# Fitting a Minibinder to the Rings and Backbone of NusG

How does a small helical protein grip a surface that is partly oily and partly polar? This site on the bacterial transcription termination/antitermination protein NusG presents proline and phenylalanine rings on loops, beside charged side chains and exposed backbone. A binder has to cover the rings while compensating any polar group that it cuts off from water.

The target sequence is: MAFQWYAIQTYSGSELSVKRAIEQLVADYGMEDKVERIVVPTEEVIEVKNGEKKITERTLYPGYAFAHIDLDTDLWHKIQSLPRVSRFIGEQKTPTALTEADIKVILDKMEQKAAPRPKVDFETGEMVRIVDGPFANFTGMVEEYDLDHGKLKLNVSIFGRNTPVEILYTQVEKII

The starting binder is: SLYERFYAKLRRQFEAIVAELAKMSDEELVELFAEFEEDLWRFIGNMRDPRLERRFQRIAERAERRNQ

A model of the two together, with the target as the first chain:
Amino acid sequence: MAFQWYAIQTYSGSELSVKRAIEQLVADYGMEDKVERIVVPTEEVIEVKNGEKKITERTLYPGYAFAHIDLDTDLWHKIQSLPRVSRFIGEQKTPTALTEADIKVILDKMEQKAAPRPKVDFETGEMVRIVDGPFANFTGMVEEYDLDHGKLKLNVSIFGRNTPVEILYTQVEKII
Amino acid sequence: SLYERFYAKLRRQFEAIVAELAKMSDEELVELFAEFEEDLWRFIGNMRDPRLERRFQRIAERAERRNQ
């Protein structure tokens, strides 16, 4: 009876395709009164390719689409049956609505889009500093990056041991 | 929330390292911390257990004297 926000896990790179598929499903079954918005949050980044600047969009939450919907069992099963949809996020195999605090953070980031920022190109062997989380202020070397999921795999030296740390690229900064 | 679940994974990894260090003797920790003093202070700054934090701070002071 009330619209709530849900997270839908998708195959990486399929977020927009899933958004369009849900919108088509809504049109096909006349379910416009149960679906307000499907959102795939993005940010704009400046890439330099062959010496030229290009503005590209990157998903803020790779592998996820967010739906503001009045979810019932029928809509749940229809959406989950779409191609490239993995599942609704929730407890005990059932969808759980996002809290207002969680969705506010997501929507505020979309509303506060600034001018395109330079994309931080990471290369294997680059040193970065962690700026968020329990490993804040540690430095690590980029071992690989997963731009599709927005993750970095770092090799962080902690007391002389190389410790693999998987972290979001937004939680690090380059060391010059 | 998604962010909170991601943070929890990192926190568990951090706390596992704390647990390993807590099993070492104070003398072993003095040697380790004398070699990796910057790592120690970064680590202490993110600890949540006040008893272990206090122990590690005392050991850090011993390690600093050793390095002089």

All structures and binding effects here are computed predictions rather than measurements. Each round alters the best design so far, which we call the template. Residues mentioned with numbers up to 68 belong to the binder, and those with higher numbers belong to NusG.

## Round 1: Q13S

Gln13, in the binder's first helix, rests against the target's Phe135 and hydrogen-bonds to the backbone of Pro164. Suppose Q13S were present. Would this be a poorer binder?

Yes, a poorer one, by prediction. The variant cannot be placed reliably on NusG. Serine is probably too short to reach the backbone as glutamine does.

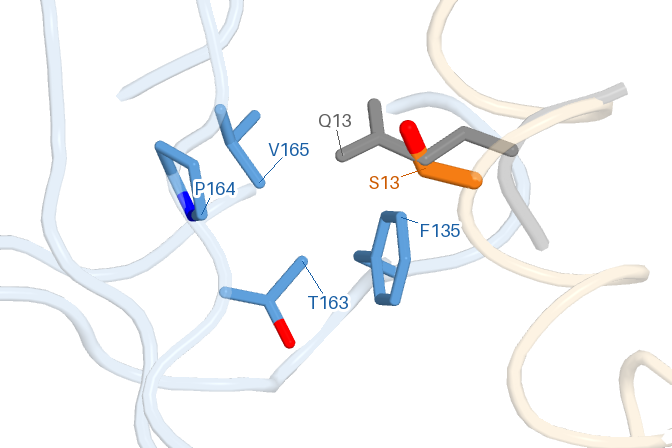
Q13S, with the old side chain in gray, the new one in orange, and target residues Phe135, Thr163, Pro164 and Val165 in blue. In every panel, a dashed line is a polar contact in that particular model; the text follows the consensus of the predictions, so the two can differ.

## Round 2: Q13L

Suppose Q13L were introduced instead, putting leucine in place of the glutamine that meets Phe135 and Pro164. What would happen to binding?

It would be expected to weaken greatly, again with no dependable bound structure. Leucine offers bulk but no side-chain hydrogen bond, so the position seems to need both reach and polarity. Gln13 stays.

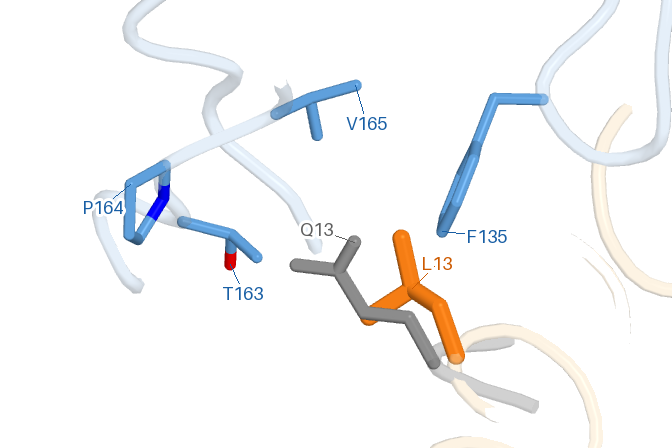
Q13L laid onto the template's pose, near target Phe135 and Pro164.

## Round 3: F14I

Next door, Phe14 lies against Pro134 and Phe135 in a target loop. F14I: keep or toss?

Toss; predicted binding is far worse. The model settles on no trustworthy arrangement, so we can only infer that isoleucine, branched close to the backbone, is a poor substitute for a flat ring.

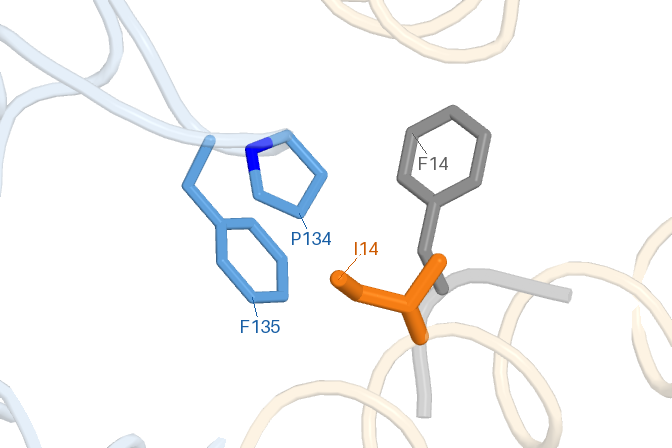
F14I beside target Pro134 and Phe135.

## Round 4: L10Q

Leu10, also in the first helix, sits among the nonpolar Pro134, Phe135 and Ile167. Suppose L10Q were present. Would the binder hold NusG less well?

No, it is predicted to bind far better, and this becomes the template. Gln10 keeps those neighbours and adds hydrogen bonds to Gln171 and the backbone of Glu166. This oily-looking spot apparently has polar partners that an amide can satisfy and leucine cannot.

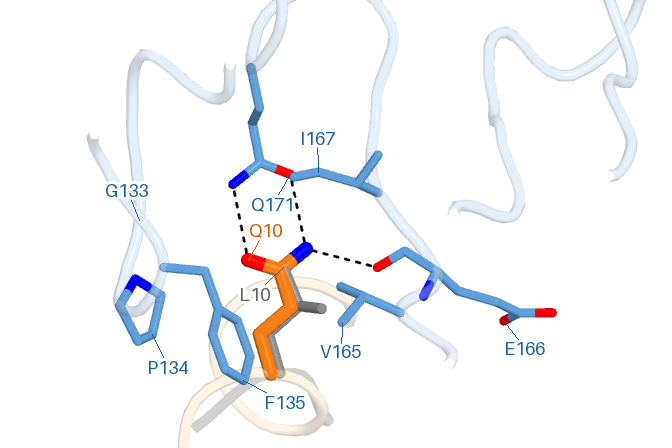
L10Q, with the old binder laid onto the new pose, among target Pro134, Phe135, Glu166, Ile167 and Gln171.

## Round 5: R42I and Q57R

Arg42, in the third helix, touches Asn137 and Phe138 and hydrogen-bonds to the Asn137 backbone. Gln57, in the fourth, has no lasting contact with NusG. Suppose R42I and Q57R were introduced together. What would binding do?

It would likely improve, the model says, and both changes join the template. Ile42 loses the hydrogen bond but still meets both residues, Arg57 finds no regular partner, and the binder's Phe43 now reaches Ile158. A compact nonpolar side chain may suit Phe138, but neither change can be credited alone.

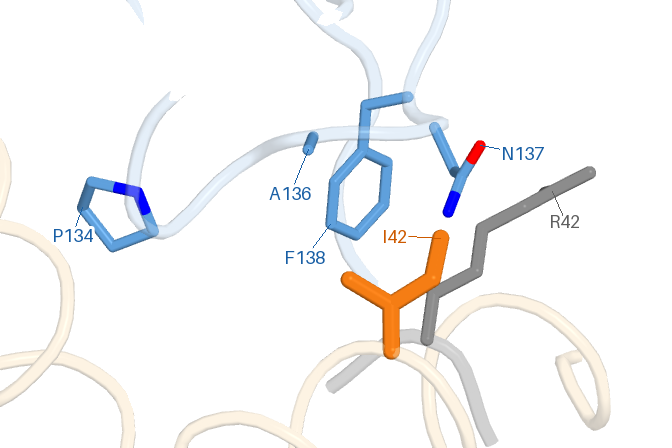
R42I, with the old binder laid onto the new pose, near target Asn137 and Phe138.

## Round 6: L40A

Leu40, in the third helix, only grazes the target's Phe159. L40A: keep or toss, as far as binding goes?

Keep; predicted binding improves, and Ala40 enters the template. The smaller residue makes fuller contact with Phe159, although Ile17 parts from Phe135 and Phe43 from Ile158. Removing bulk may let the helix settle closer to the target's ring.

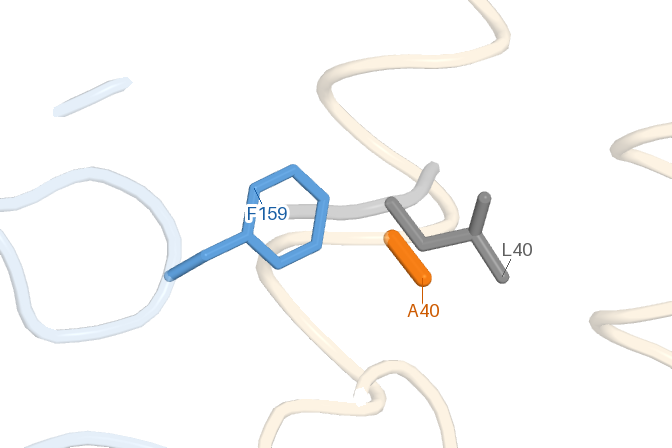
L40A, with the old binder laid onto the new pose, beside target Phe159.

## Round 7: F36W and F43L

Phe36, in a binder loop, covers Phe159 and Gly160, while Phe43, in the third helix, touches Phe138 and Phe159. Suppose F36W and F43L were both present. Would we have a poorer binder?

No, one predicted to be about as good, so the template stands. Trp36 keeps the same partners, and Leu43 retains only Phe159. Ile17 regains Phe135, while Glu20 loses its salt bridge to Arg161. Gains and losses may simply cancel.

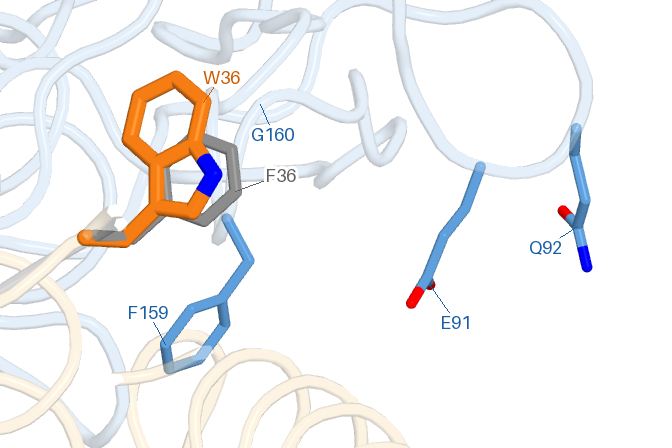
F36W with target Glu91, Gln92, Phe159 and Gly160.

## Round 8: F33Y and F43W

Phe33, in the second helix, leans on Phe159, and Phe43 spans Phe138 and Phe159. Suppose F33Y and F43W were introduced. How would binding respond?

It would probably weaken, by prediction, so neither is kept. Tyr33 still meets Phe159, and Trp43 adds Phe135 and Ile158 to its neighbours. The contacts do not explain the loss; crowding by tryptophan or burial of the tyrosine hydroxyl could be responsible.

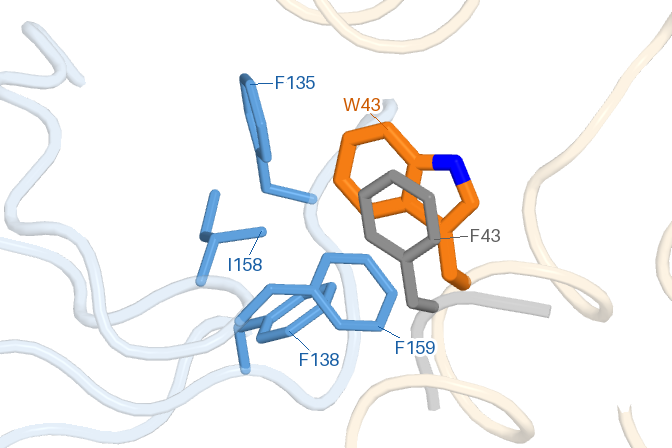
F43W among target Phe135, Phe138, Ile158 and Phe159.

## Round 9: K9R and F36N

Lys9, in the first helix, forms a salt bridge with Glu166, and Phe36 lies over Phe159 and Gly160. K9R with F36N: keep or toss?

Either; computed binding is about the same, and the template stays. Arg9 preserves the salt bridge, while Asn36 touches Phe159 but not Gly160. Either positive side chain appears able to serve Glu166.

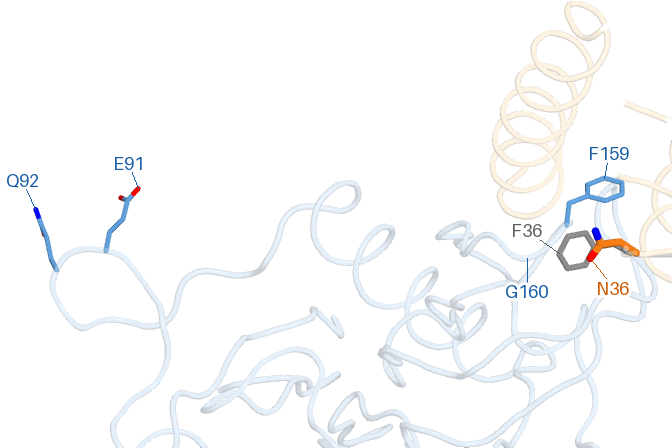
F36N near target Glu91, Gln92, Phe159 and Gly160.

## Round 10: F43Y

Suppose F43Y were present alone, adding a hydroxyl to the ring that meets Phe138 and Phe159. Would the binder be poorer for it?

Yes, the prediction is poorer, and Phe43 remains. Tyr43 keeps both partners and, along with Ile17, gains Ile158. Contacts also shift near the binder's N-terminus: Tyr7 hydrogen-bonds to Asp132 and touches Gln171, Tyr3 stops nestling against those residues, and Leu2 leaves Leu168. The hydroxyl may be hard to accommodate among nonpolar neighbours, nudging the binder out of position.

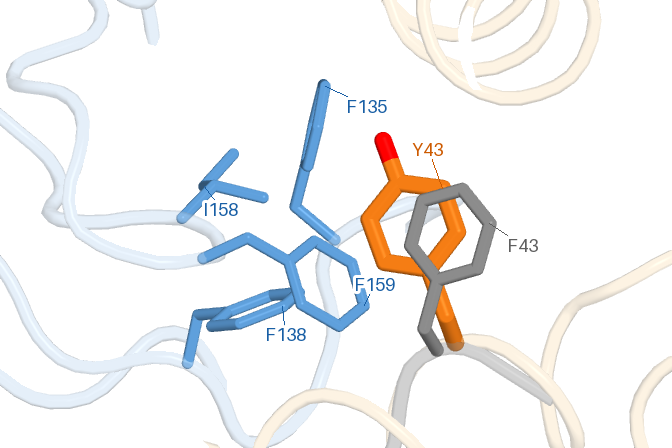
F43Y, with the old binder laid onto the new pose, near target Phe138, Ile158 and Phe159.

## Round 11: F14L

Return to Phe14, lying against Pro134 and Phe135. Suppose F14L were introduced. What would become of binding?

It would be expected to weaken, so the template keeps Phe14. Leu14 holds Phe135 but loses Pro134. Leu2 moves from Leu168 to Leu98 and Asp102, and Tyr3 no longer rests against Asp132 or Leu168. As with isoleucine, being hydrophobic seems insufficient without the ring's shape.

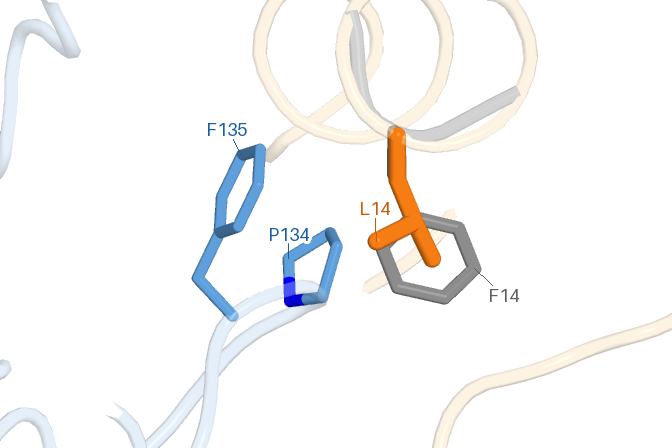
F14L, with the old binder laid onto the new pose, beside target Pro134 and Phe135.

## Round 12: F36Y

Now put a hydroxyl on Phe36, the loop residue over Phe159 and Gly160. F36Y: keep or toss?

Either; modelled binding hardly moves, and the template is unchanged. Tyr36 has the same partners, and its hydroxyl can presumably stay in water.

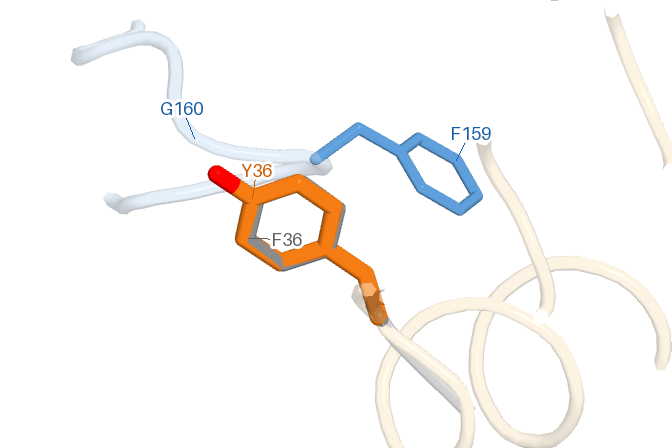
F36Y, with the old binder laid onto the new pose, beside target Phe159 and Gly160.

## Round 13: F36N and I42V

Ile42 touches Asn137 and Phe138, and Phe36 touches Phe159 and Gly160. Suppose F36N and I42V shrank both. Would this make a poorer binder?

No, it is predicted to be about as good, and neither change is carried forward. Val42 keeps both neighbours, while Asn36 gives up Gly160. A smaller branched side chain seems adequate at position 42.

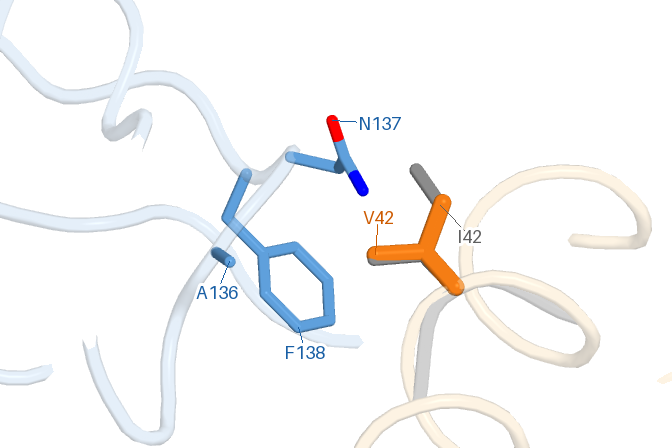
I42V near target Ala136, Asn137 and Phe138.

## Round 14: F36N

Suppose F36N were introduced by itself, removing the ring from Phe159 and Gly160. What would happen to binding?

Probably very little, according to the model, so the template holds. Asn36 again meets only Phe159. This suggests that K9R and I42V are nearly neutral too, with no loss from F36N to make up for.

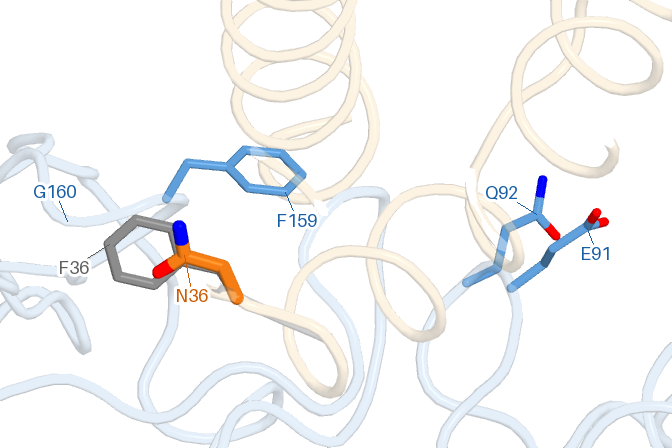
F36N with target Glu91, Gln92, Phe159 and Gly160.

## Round 15: R11M and F14A

In the first helix, Arg11 lies along Pro134, and Phe14 meets both Pro134 and Phe135. R11M with F14A: keep or toss?

Toss; predicted binding worsens. Both new residues keep the old partners, and Ile17 regains Phe135, so the contacts alone give no explanation. Alanine plausibly covers much less surface than a ring, though Met11 may share the blame.

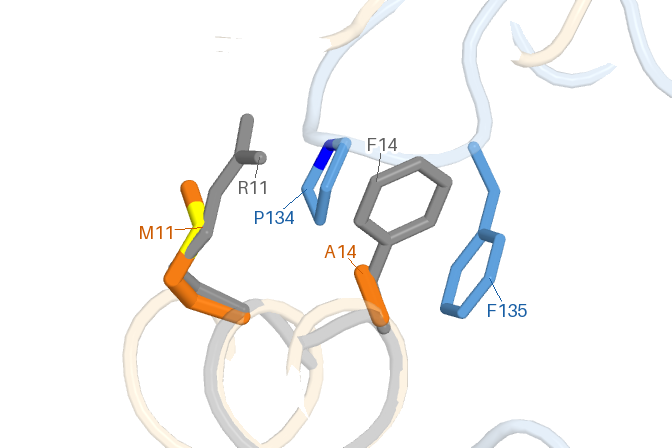
F14A and R11M, with the old binder laid onto the new pose, beside target Pro134 and Phe135.

## Round 16: F36T

Suppose F36T were present, placing a small, branched, polar residue where Phe36 covers Phe159 and Gly160. Would binding suffer?

No, it is predicted to be about as good as before, and the template stays. Thr36 touches Phe159 alone. The Gly160 contact appears dispensable, perhaps because this loop lies at the rim of the interface.

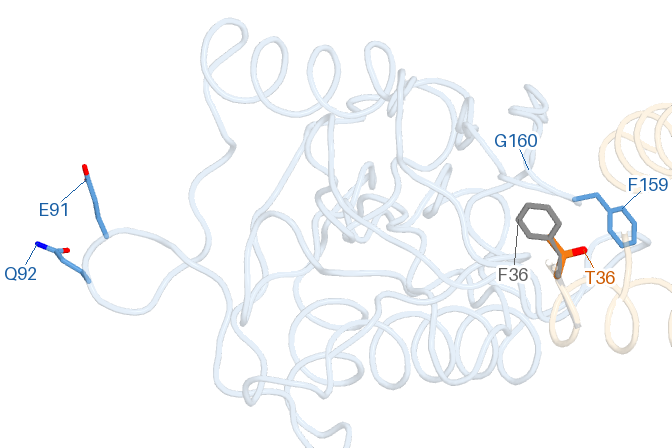
F36T near target Glu91, Gln92, Phe159 and Gly160.

## What NusG asks of a binder

The best design of the series carries L10Q, L40A, R42I and Q57R. It is predicted to bind far better than the start, and its interface is modelled with confidence.

Its sequence is: SLYERFYAKQRRQFEAIVAELAKMSDEELVELFAEFEEDAWIFIGNMRDPRLERRFRRIAERAERRNQ

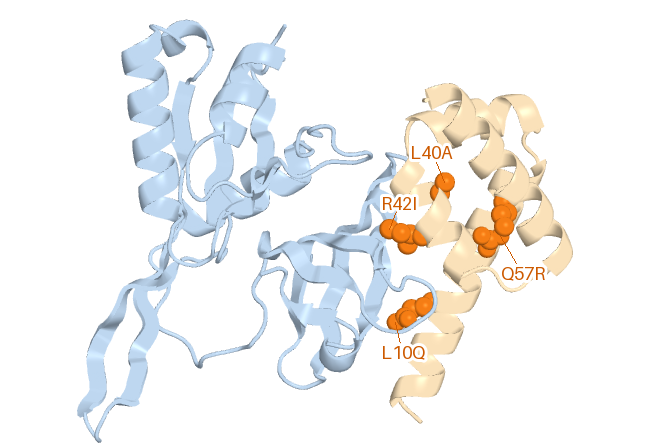
The whole final complex, with NusG in pale blue, the binder in pale orange, and side chains that differ from the start as orange spheres.

Along the binder's first helix, the predictions favor glutamines at positions 10 and 13, long and polar enough to hydrogen-bond to the target's backbone, and phenylalanine at 14 against Pro134 and Phe135. They disfavor leucine at any of these positions, serine at 13 and isoleucine at 14. Lysine or arginine at 9 can pair with Glu166.

Around the target's Phe138 and Phe159, they favor nonpolar side chains of fitting size: alanine at 40, isoleucine or valine at 42 (both seen only alongside Arg57), and phenylalanine at 43. Tyrosine at 43 is best avoided, as is tryptophan there combined with Tyr33. Position 36 accepts aromatic and small polar residues alike. Across this site, the predictions reward matching shape and satisfied backbone groups more than added bulk.